An antibody Fv against a SPOR domain

A lysine sits in a loop between two strands of our target, offering a positive charge on a long, greasy stem. The target is a SPOR domain-containing protein from Comamonas aquatica. Every structure and outcome here was computed, and none was measured in an assay.

The target sequence: MPGKFYLNAGVYAQAANVDKAVQQLQGAKLNALRQAVSSSKGDLTRLRIGPFDTRQQAEQAAAKAKQLRIDASVFQHPRG

The starting antibody: VH: EVQLVQSGAEVKKPGESLRISCKGSGYTFTDYFIEWVRQMPGKGLEWMGDINPSKSKTNYSPSFQGHVTISADKSISTAYLQWSSLKASDTAMYYCARTLANSLTAMEYWGQGTLVTVSS VL: DIVMTQTPLSLPVTPGEPASISCKSSQSLLSEYTGEDVLTWYLQKPGQSPQLLIYWASMRASGVPDRFSGSGSGTDFTLKISRVEAEDVGVYYCQNDNLDYITFGQGTKLEIK

A model of the two together, with the target as the first chain:
């Protein structure tokens, strides 16, 4: 969603690893967003968390994800 | 505990074949890439290539394409690095490494290394 | 090919003082998939295998002390050690990913003077 904040949680080569990460995030009430990506290394799954209304909310969510051992970084979706 | 255990040191002559191994334990082997890295004596790190064990898909550095073969046997959680004909310039330490789940390239766990000495 | 250039190549330091290592890439390391700079730092202590310090330019790996920090974007990256300890000696390598291939910087040897 344009103008909202999200967390980049990386790209995963294996579905089992993204499934585990999504389950942990959902258990912590964090909205996990996955997208299939084709690459020279094969089919990958990109994982994001969000949306959030403010950068501060995204940063708080990143700290929460880190407690689950899911590193993620904040970005803002481009506005139109 | 995640471990990568490599096969022991090798002393070979030019022209001989060699396969060294990297056995992963403490994790699901097919869920992660395995990287191979060369370090010549007194030199820096050089990426040789990698493998996705679940799909047997390999990528090679141009410097090593056609010179080595990377493979894996997922039934025994083992990756291999293989030469059909060794050269003296292959004398080096060889590392295997496992990547992070959410990064294509960051090497989280490293094997202990396999010293390969090729001398006439 | 992406060329990674580290400076300095040799870095003598006094314990307790800060240290800074530069890594420059010949091309932008910004990932089209995540928007992250795909830049990784390793330490190889004497006689040991390399160990992961930082990935995504600034993300500390598990167990890495917070005196290590990474920064930078695009083509210019820096590893900083706020207070060097004796256990920090070794060779520091930066690494990129251009999706097809991995390349390392030539290394920076950090030593106690």

Numbering runs sequentially along each chain, not by an antibody scheme. Antibody residues and mutations are marked heavy-chain or light-chain; other residues belong to the target.

That lysine is K41, which began in a salt bridge with heavy-chain D50. Heavy-chain CDR3 lay along the strand from A9 to Y12, and the light chain reached V37, R46 and D71. The starting design was our first running best.

With heavy-chain T30S and D31S and light-chain Y33W and Y55T in place, the binder was predicted to underperform the running best by a wide margin. The original residues had made hydrogen bonds with Q14, N17, S38, R46 and D71. The variant had no reliable docked structure, so we cannot say which of these mattered.

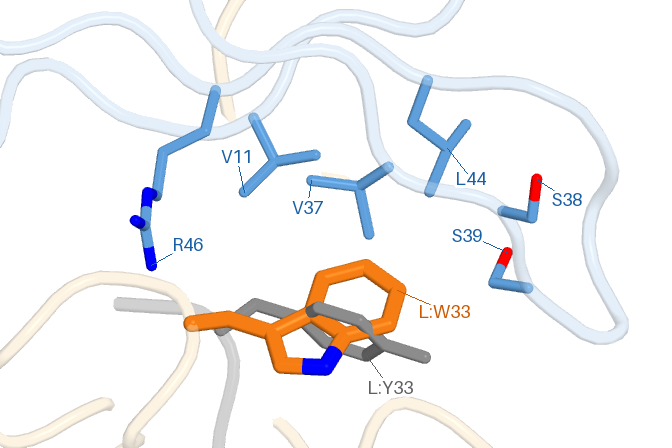
Light-chain Y33W near V37, S38 and R46, with the old side chain gray, the new one orange and target residues blue. Dashes in these pictures mark polar contacts in a single prediction; the discussion ignores those that don't recur across predictions.

As for heavy-chain S103H with light-chain Y33N and L99S, the binder ended up binding worse in the prediction. The asparagine still touched V37 but lost the tyrosine's hydrogen bond to the S38 backbone, and the serine drifted out of contact with S40 and K41. Smaller side chains may have covered this surface less well.

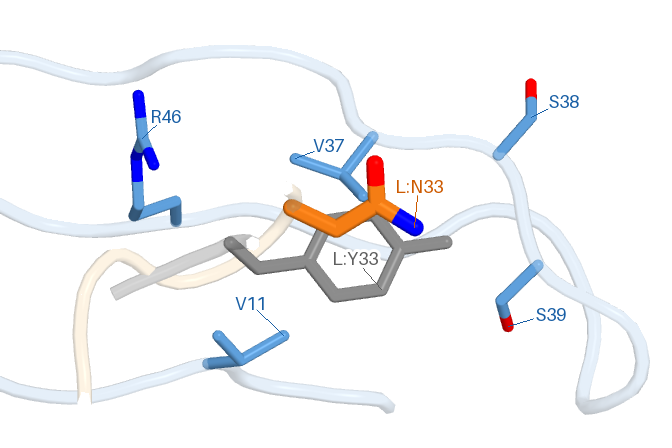
Light-chain Y33N beside V37, S38 and R46.

Predicted affinity after heavy-chain Y32H and S54L and light-chain M59Y was reduced. The leucine could rest against Q14 but could not replace the serine's hydrogen bond, while the new tyrosine lay on A72 and S73 instead of D71. Either change could have been costly.

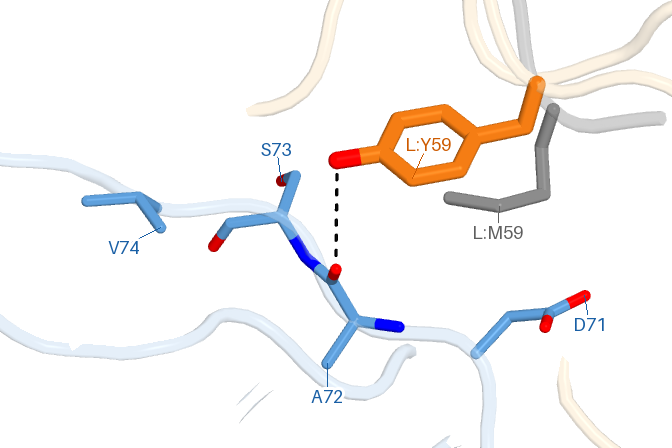
Light-chain M59Y near D71, A72 and S73.

With heavy-chain D31G, Y32F and A101V in place, the binder was predicted to match the running best, which stayed unchanged. Glycine kept the hydrogen bond to N17, which needs only the antibody's backbone. Valine touched Y12 and N17 just as alanine had.

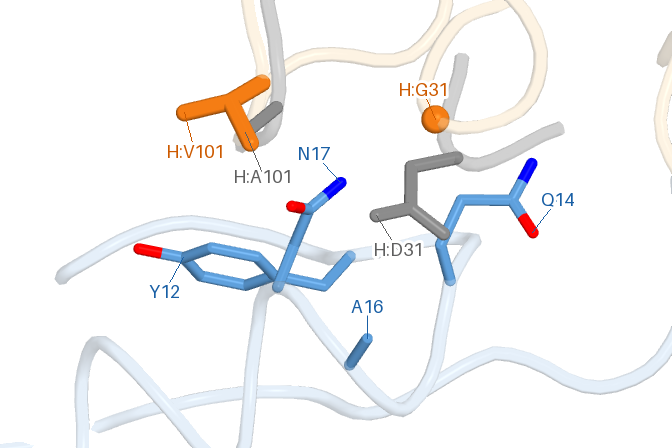
Heavy-chain A101V and D31G near Y12, Q14 and N17.

As for heavy-chain D31N, N52D and T105S with light-chain D97A, the binder ended up with better predicted binding and became the running best. Heavy-chain N31 kept the bond to N17, and heavy-chain D52 the bond to Q14. A carboxylate may accept a hydrogen bond from that glutamine more strongly, but the contacts changed little and do not explain the gain.

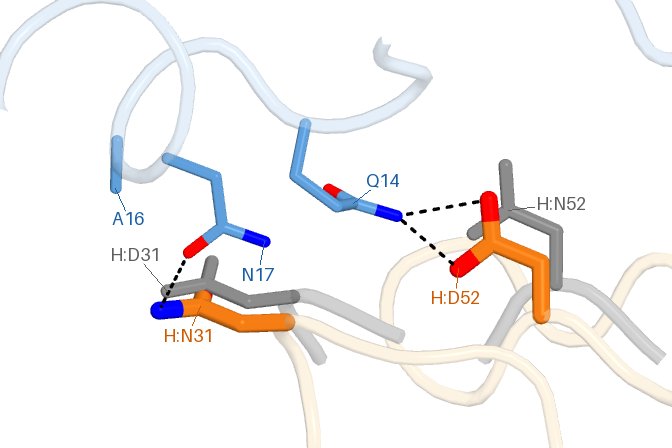
Heavy-chain D31N and N52D beside Q14 and N17.

Computed affinity after heavy-chain N31Q, N59L and N102G was sharply reduced. Heavy-chain N102 had been bonding to the backbone of A9 and D71 and nestling against A9, G10 and Y12. Glycine retained only the backbone pairing with V11, making that missing side chain the likeliest cause.

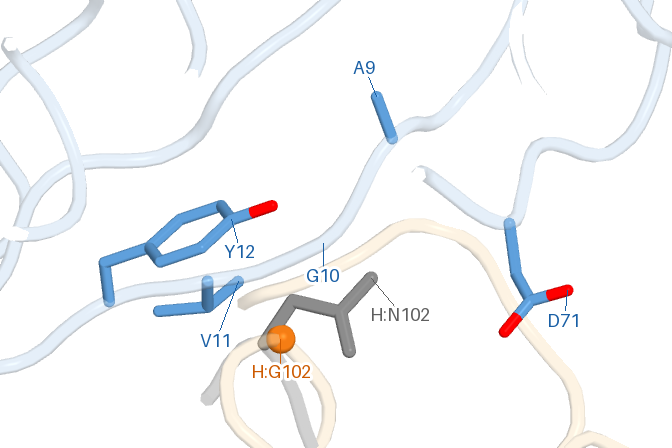
Heavy-chain N102G near A9, V11, Y12 and D71.

With heavy-chain F33I and L104P and light-chain G35N in place, the binder was predicted to outperform the running best, and replaced it. Isoleucine kept the contacts with A13 and K41, proline met K41 where leucine had met A13 and L44, and the asparagine reached F75. Heavy-chain K55 also gained bonds to the A13 and D43 backbone. Proline may have steadied the loop, though no mutation was tested alone.

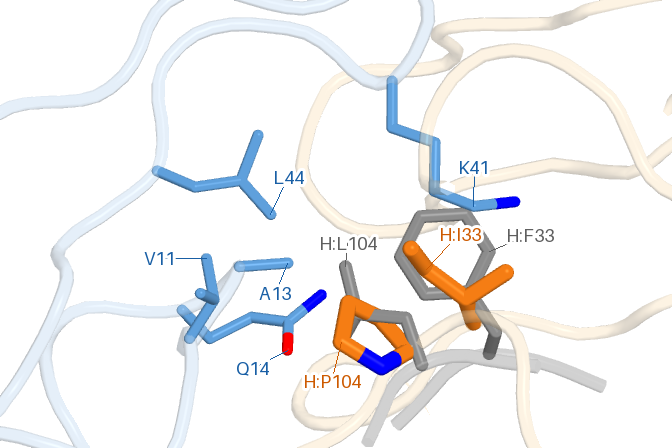
Heavy-chain L104P and F33I near A13, K41 and L44.

As for heavy-chain N31D, I33A, S103M and P104T, the binder ended up binding far worse in the model. The aspartate gained a salt bridge with K20, but alanine fell short of A13 and K41, and threonine left K41 for A13. The new charge pair apparently could not make up for uncovering the lysine's stem.

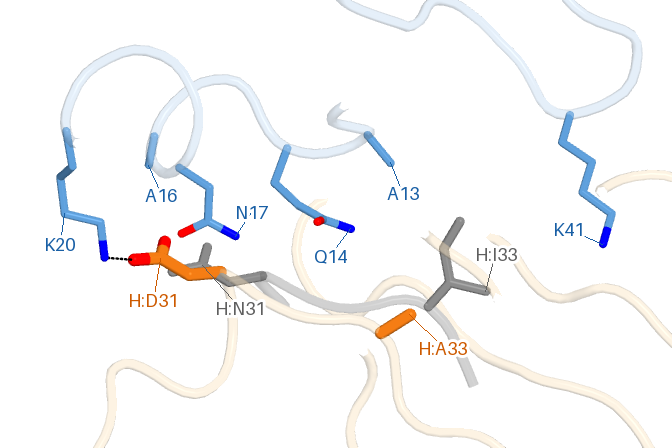
Heavy-chain N31D and I33A near A13, N17, K20 and K41.

Predicted affinity after heavy-chain E35R and N59G and light-chain T34Y was reduced. Heavy-chain E35 had formed a salt bridge with K41, which arginine, itself positive, could not supply. Glycine gave up S40, and tyrosine exchanged N8 and R46 for V11. The charge reversal is a natural suspect.

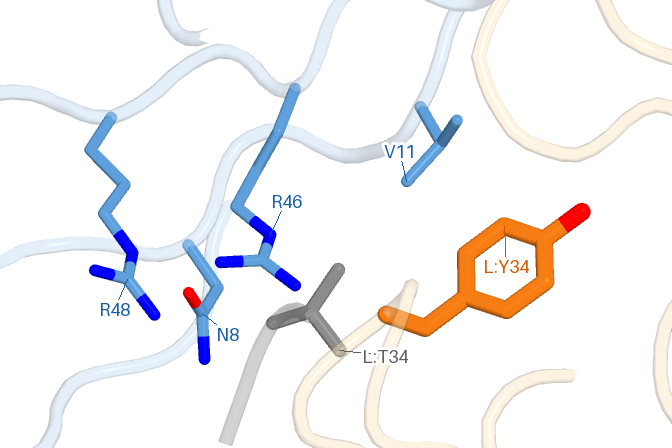
Light-chain T34Y near N8, V11 and R46.

With heavy-chain E35H, N59L and N102L in place, the binder was predicted to fall far below the running best. Histidine only grazed K41, so the salt bridge was lost again. The leucines preserved the contacts with S40, V11 and Y12, although a nonpolar side chain may sit poorly beside the target's exposed backbone near A9.

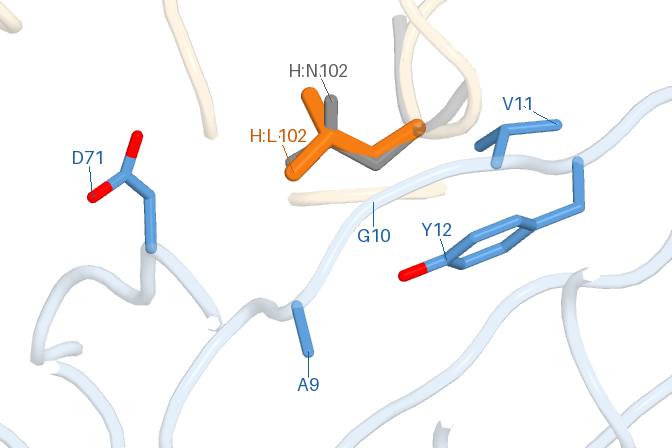
Heavy-chain N102L beside A9, V11 and Y12.

As for heavy-chain N59S and N102Q with light-chain Y33L and L99T, the binder ended up with about the same predicted binding, so the running best stood. Glutamine kept the pairing with V11 and reached the backbone of A9 and D71. Leucine lost the S38 bond but lay against V11, V37 and R46. Heavy-chain P104 let go of K41, so gains and losses may have cancelled.

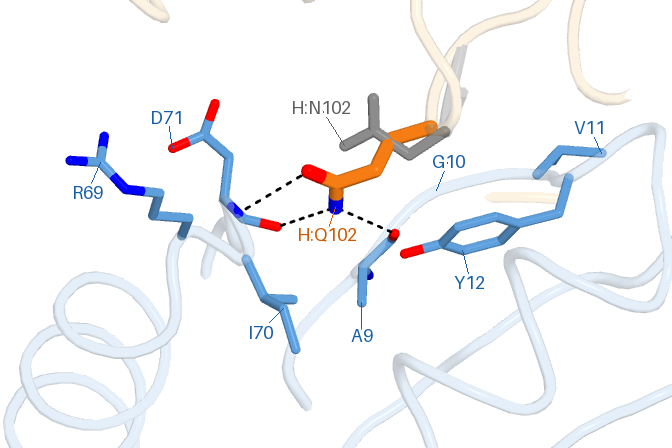
Heavy-chain N102Q near A9, V11, Y12 and D71.

Modelled affinity after heavy-chain T30S and P104I and light-chain Y33W was reduced. Isoleucine added Y12, A13 and L44 to the proline's contact with K41, while tryptophan stayed on V37 without the bond to S38. Wider contact was not enough, perhaps because the proline's rigidity was gone.

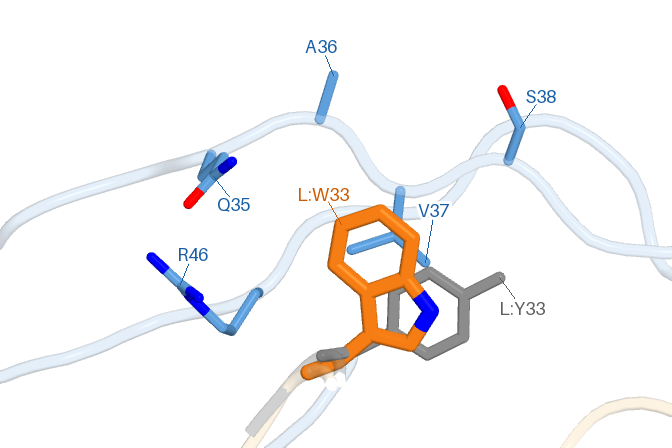
Light-chain Y33W beside V37, S38 and R46.

With heavy-chain D52E and light-chain Y55L, L99F and D100S in place, the binder was predicted to trail the running best by a long way. The longer glutamate lost the hydrogen bond to Q14, leucine lost the one to D71, and serine held S40 less extensively. Phenylalanine reached V11 and K41, but heavy-chain I33 and E35 both lost the lysine, suggesting that its pocket was disturbed.

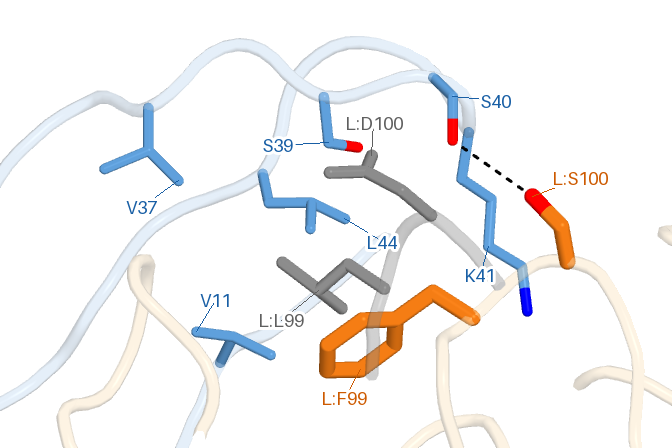
Light-chain L99F and D100S near V11, S40 and K41.

As for heavy-chain N31D, I33W and D52N with light-chain L99I, the binder ended up with much worse predicted binding. The bonds to N17 and Q14 survived, and the light-chain isoleucine moved from S39 to K41 and L44. Tryptophan, however, lost A13, and heavy-chain K55 lost its bonds to A13 and D43. The bulky ring may have pushed these surfaces apart.

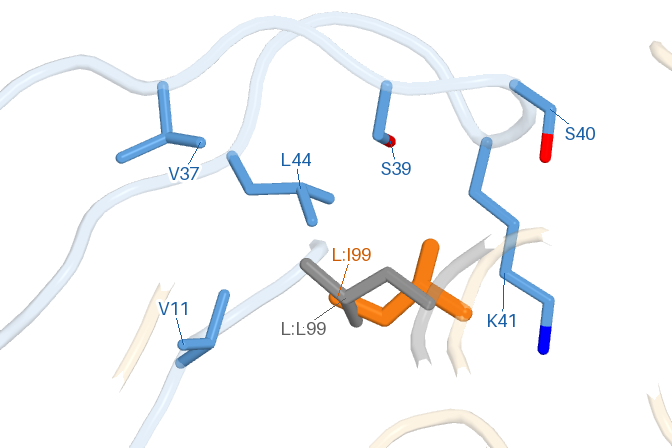
Light-chain L99I near S39, K41 and L44.

Predicted affinity after heavy-chain T99G and E108D and light-chain E36T was improved, and this variant became the running best. Neither heavy-chain position made lasting contact with the target, and threonine kept the bond to N8 while dropping S73. Elsewhere, heavy-chain S105 gained a hydrogen bond to K41, and light-chain N35 one to R48. The benefit may have come indirectly, through loops settling differently.

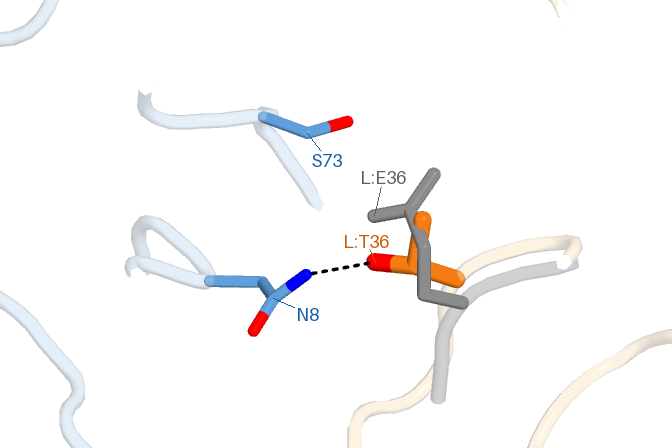
Light-chain E36T beside N8 and S73.

With heavy-chain S105W and light-chain Y33N and D100Q in place, the binder was predicted to underperform the running best. Tryptophan spread over V11, S39, K41 and L44 but sacrificed the serine's bond to K41. Asparagine lost the bond to R46, and glutamine lost the aspartate's side-chain bonds to S40. Added bulk seemed a poor substitute for those polar contacts.

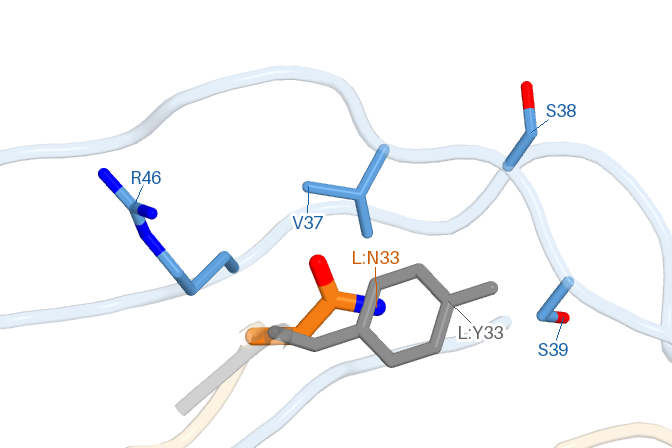
Light-chain Y33N near V37 and R46.

As for heavy-chain T30L, S54W, N102F and S103T, the binder ended up binding far worse in the prediction. Phenylalanine kept V11 and Y12 and touched D71, while the other new residues stayed peripheral. Heavy-chain S105 lost its bond to K41. As with glycine and leucine, the missing amide at heavy-chain 102 may have contributed.

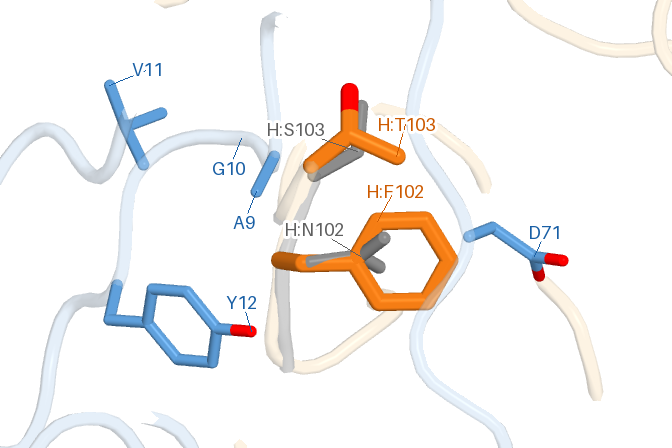
Heavy-chain N102F and S103T near V11, Y12 and D71.

The overall best therefore carried heavy-chain D31N, F33I, N52D, T99G, L104P, T105S and E108D, and light-chain G35N, E36T and D97A. It was predicted to bind far better than the start, with a confidently modelled interface.

Its sequence: VH: EVQLVQSGAEVKKPGESLRISCKGSGYTFTNYIIEWVRQMPGKGLEWMGDIDPSKSKTNYSPSFQGHVTISADKSISTAYLQWSSLKASDTAMYYCARGLANSPSAMDYWGQGTLVTVSS VL: DIVMTQTPLSLPVTPGEPASISCKSSQSLLSEYTNTDVLTWYLQKPGQSPQLLIYWASMRASGVPDRFSGSGSGTDFTLKISRVEAEDVGVYYCQNANLDYITFGQGTKLEIK

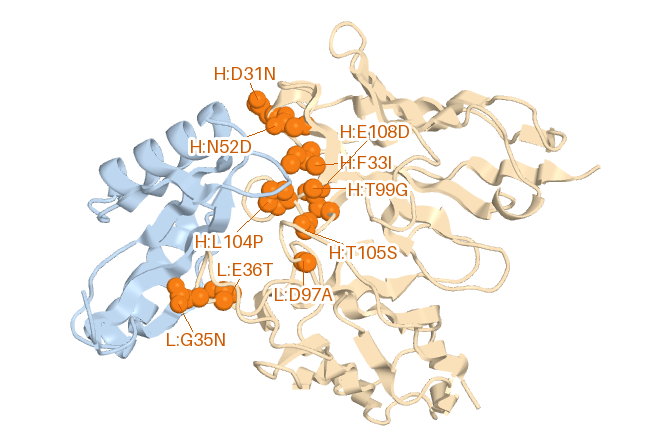
The final complex, with the target pale blue, the binder pale orange and side chains that differ from the start as orange spheres.

So what does this target want? Mutations always came in groups, so these preferences are inferences. Around K41, the predictions favor acids at heavy-chain 35 and 50, a small hydrogen-bonding serine at 105, and compact nonpolar cover from isoleucine at 33 and proline at 104. Along the strand, they favor backbone pairing with V11 and an amide side chain, asparagine or glutamine, at heavy-chain 102.

At the edges, they favor heavy-chain D52 for Q14, light-chain D100 for S40, light-chain Y55 for D71, and tyrosine or leucine at light-chain 33 against V37. The best design also placed light-chain N35 against R48 and F75, and light-chain W56 over A9, G10 and D71. The predictions argue against removing acids near K41, making heavy-chain 33 tiny or very bulky, and trading well-placed hydrogen bonds for larger greasy side chains.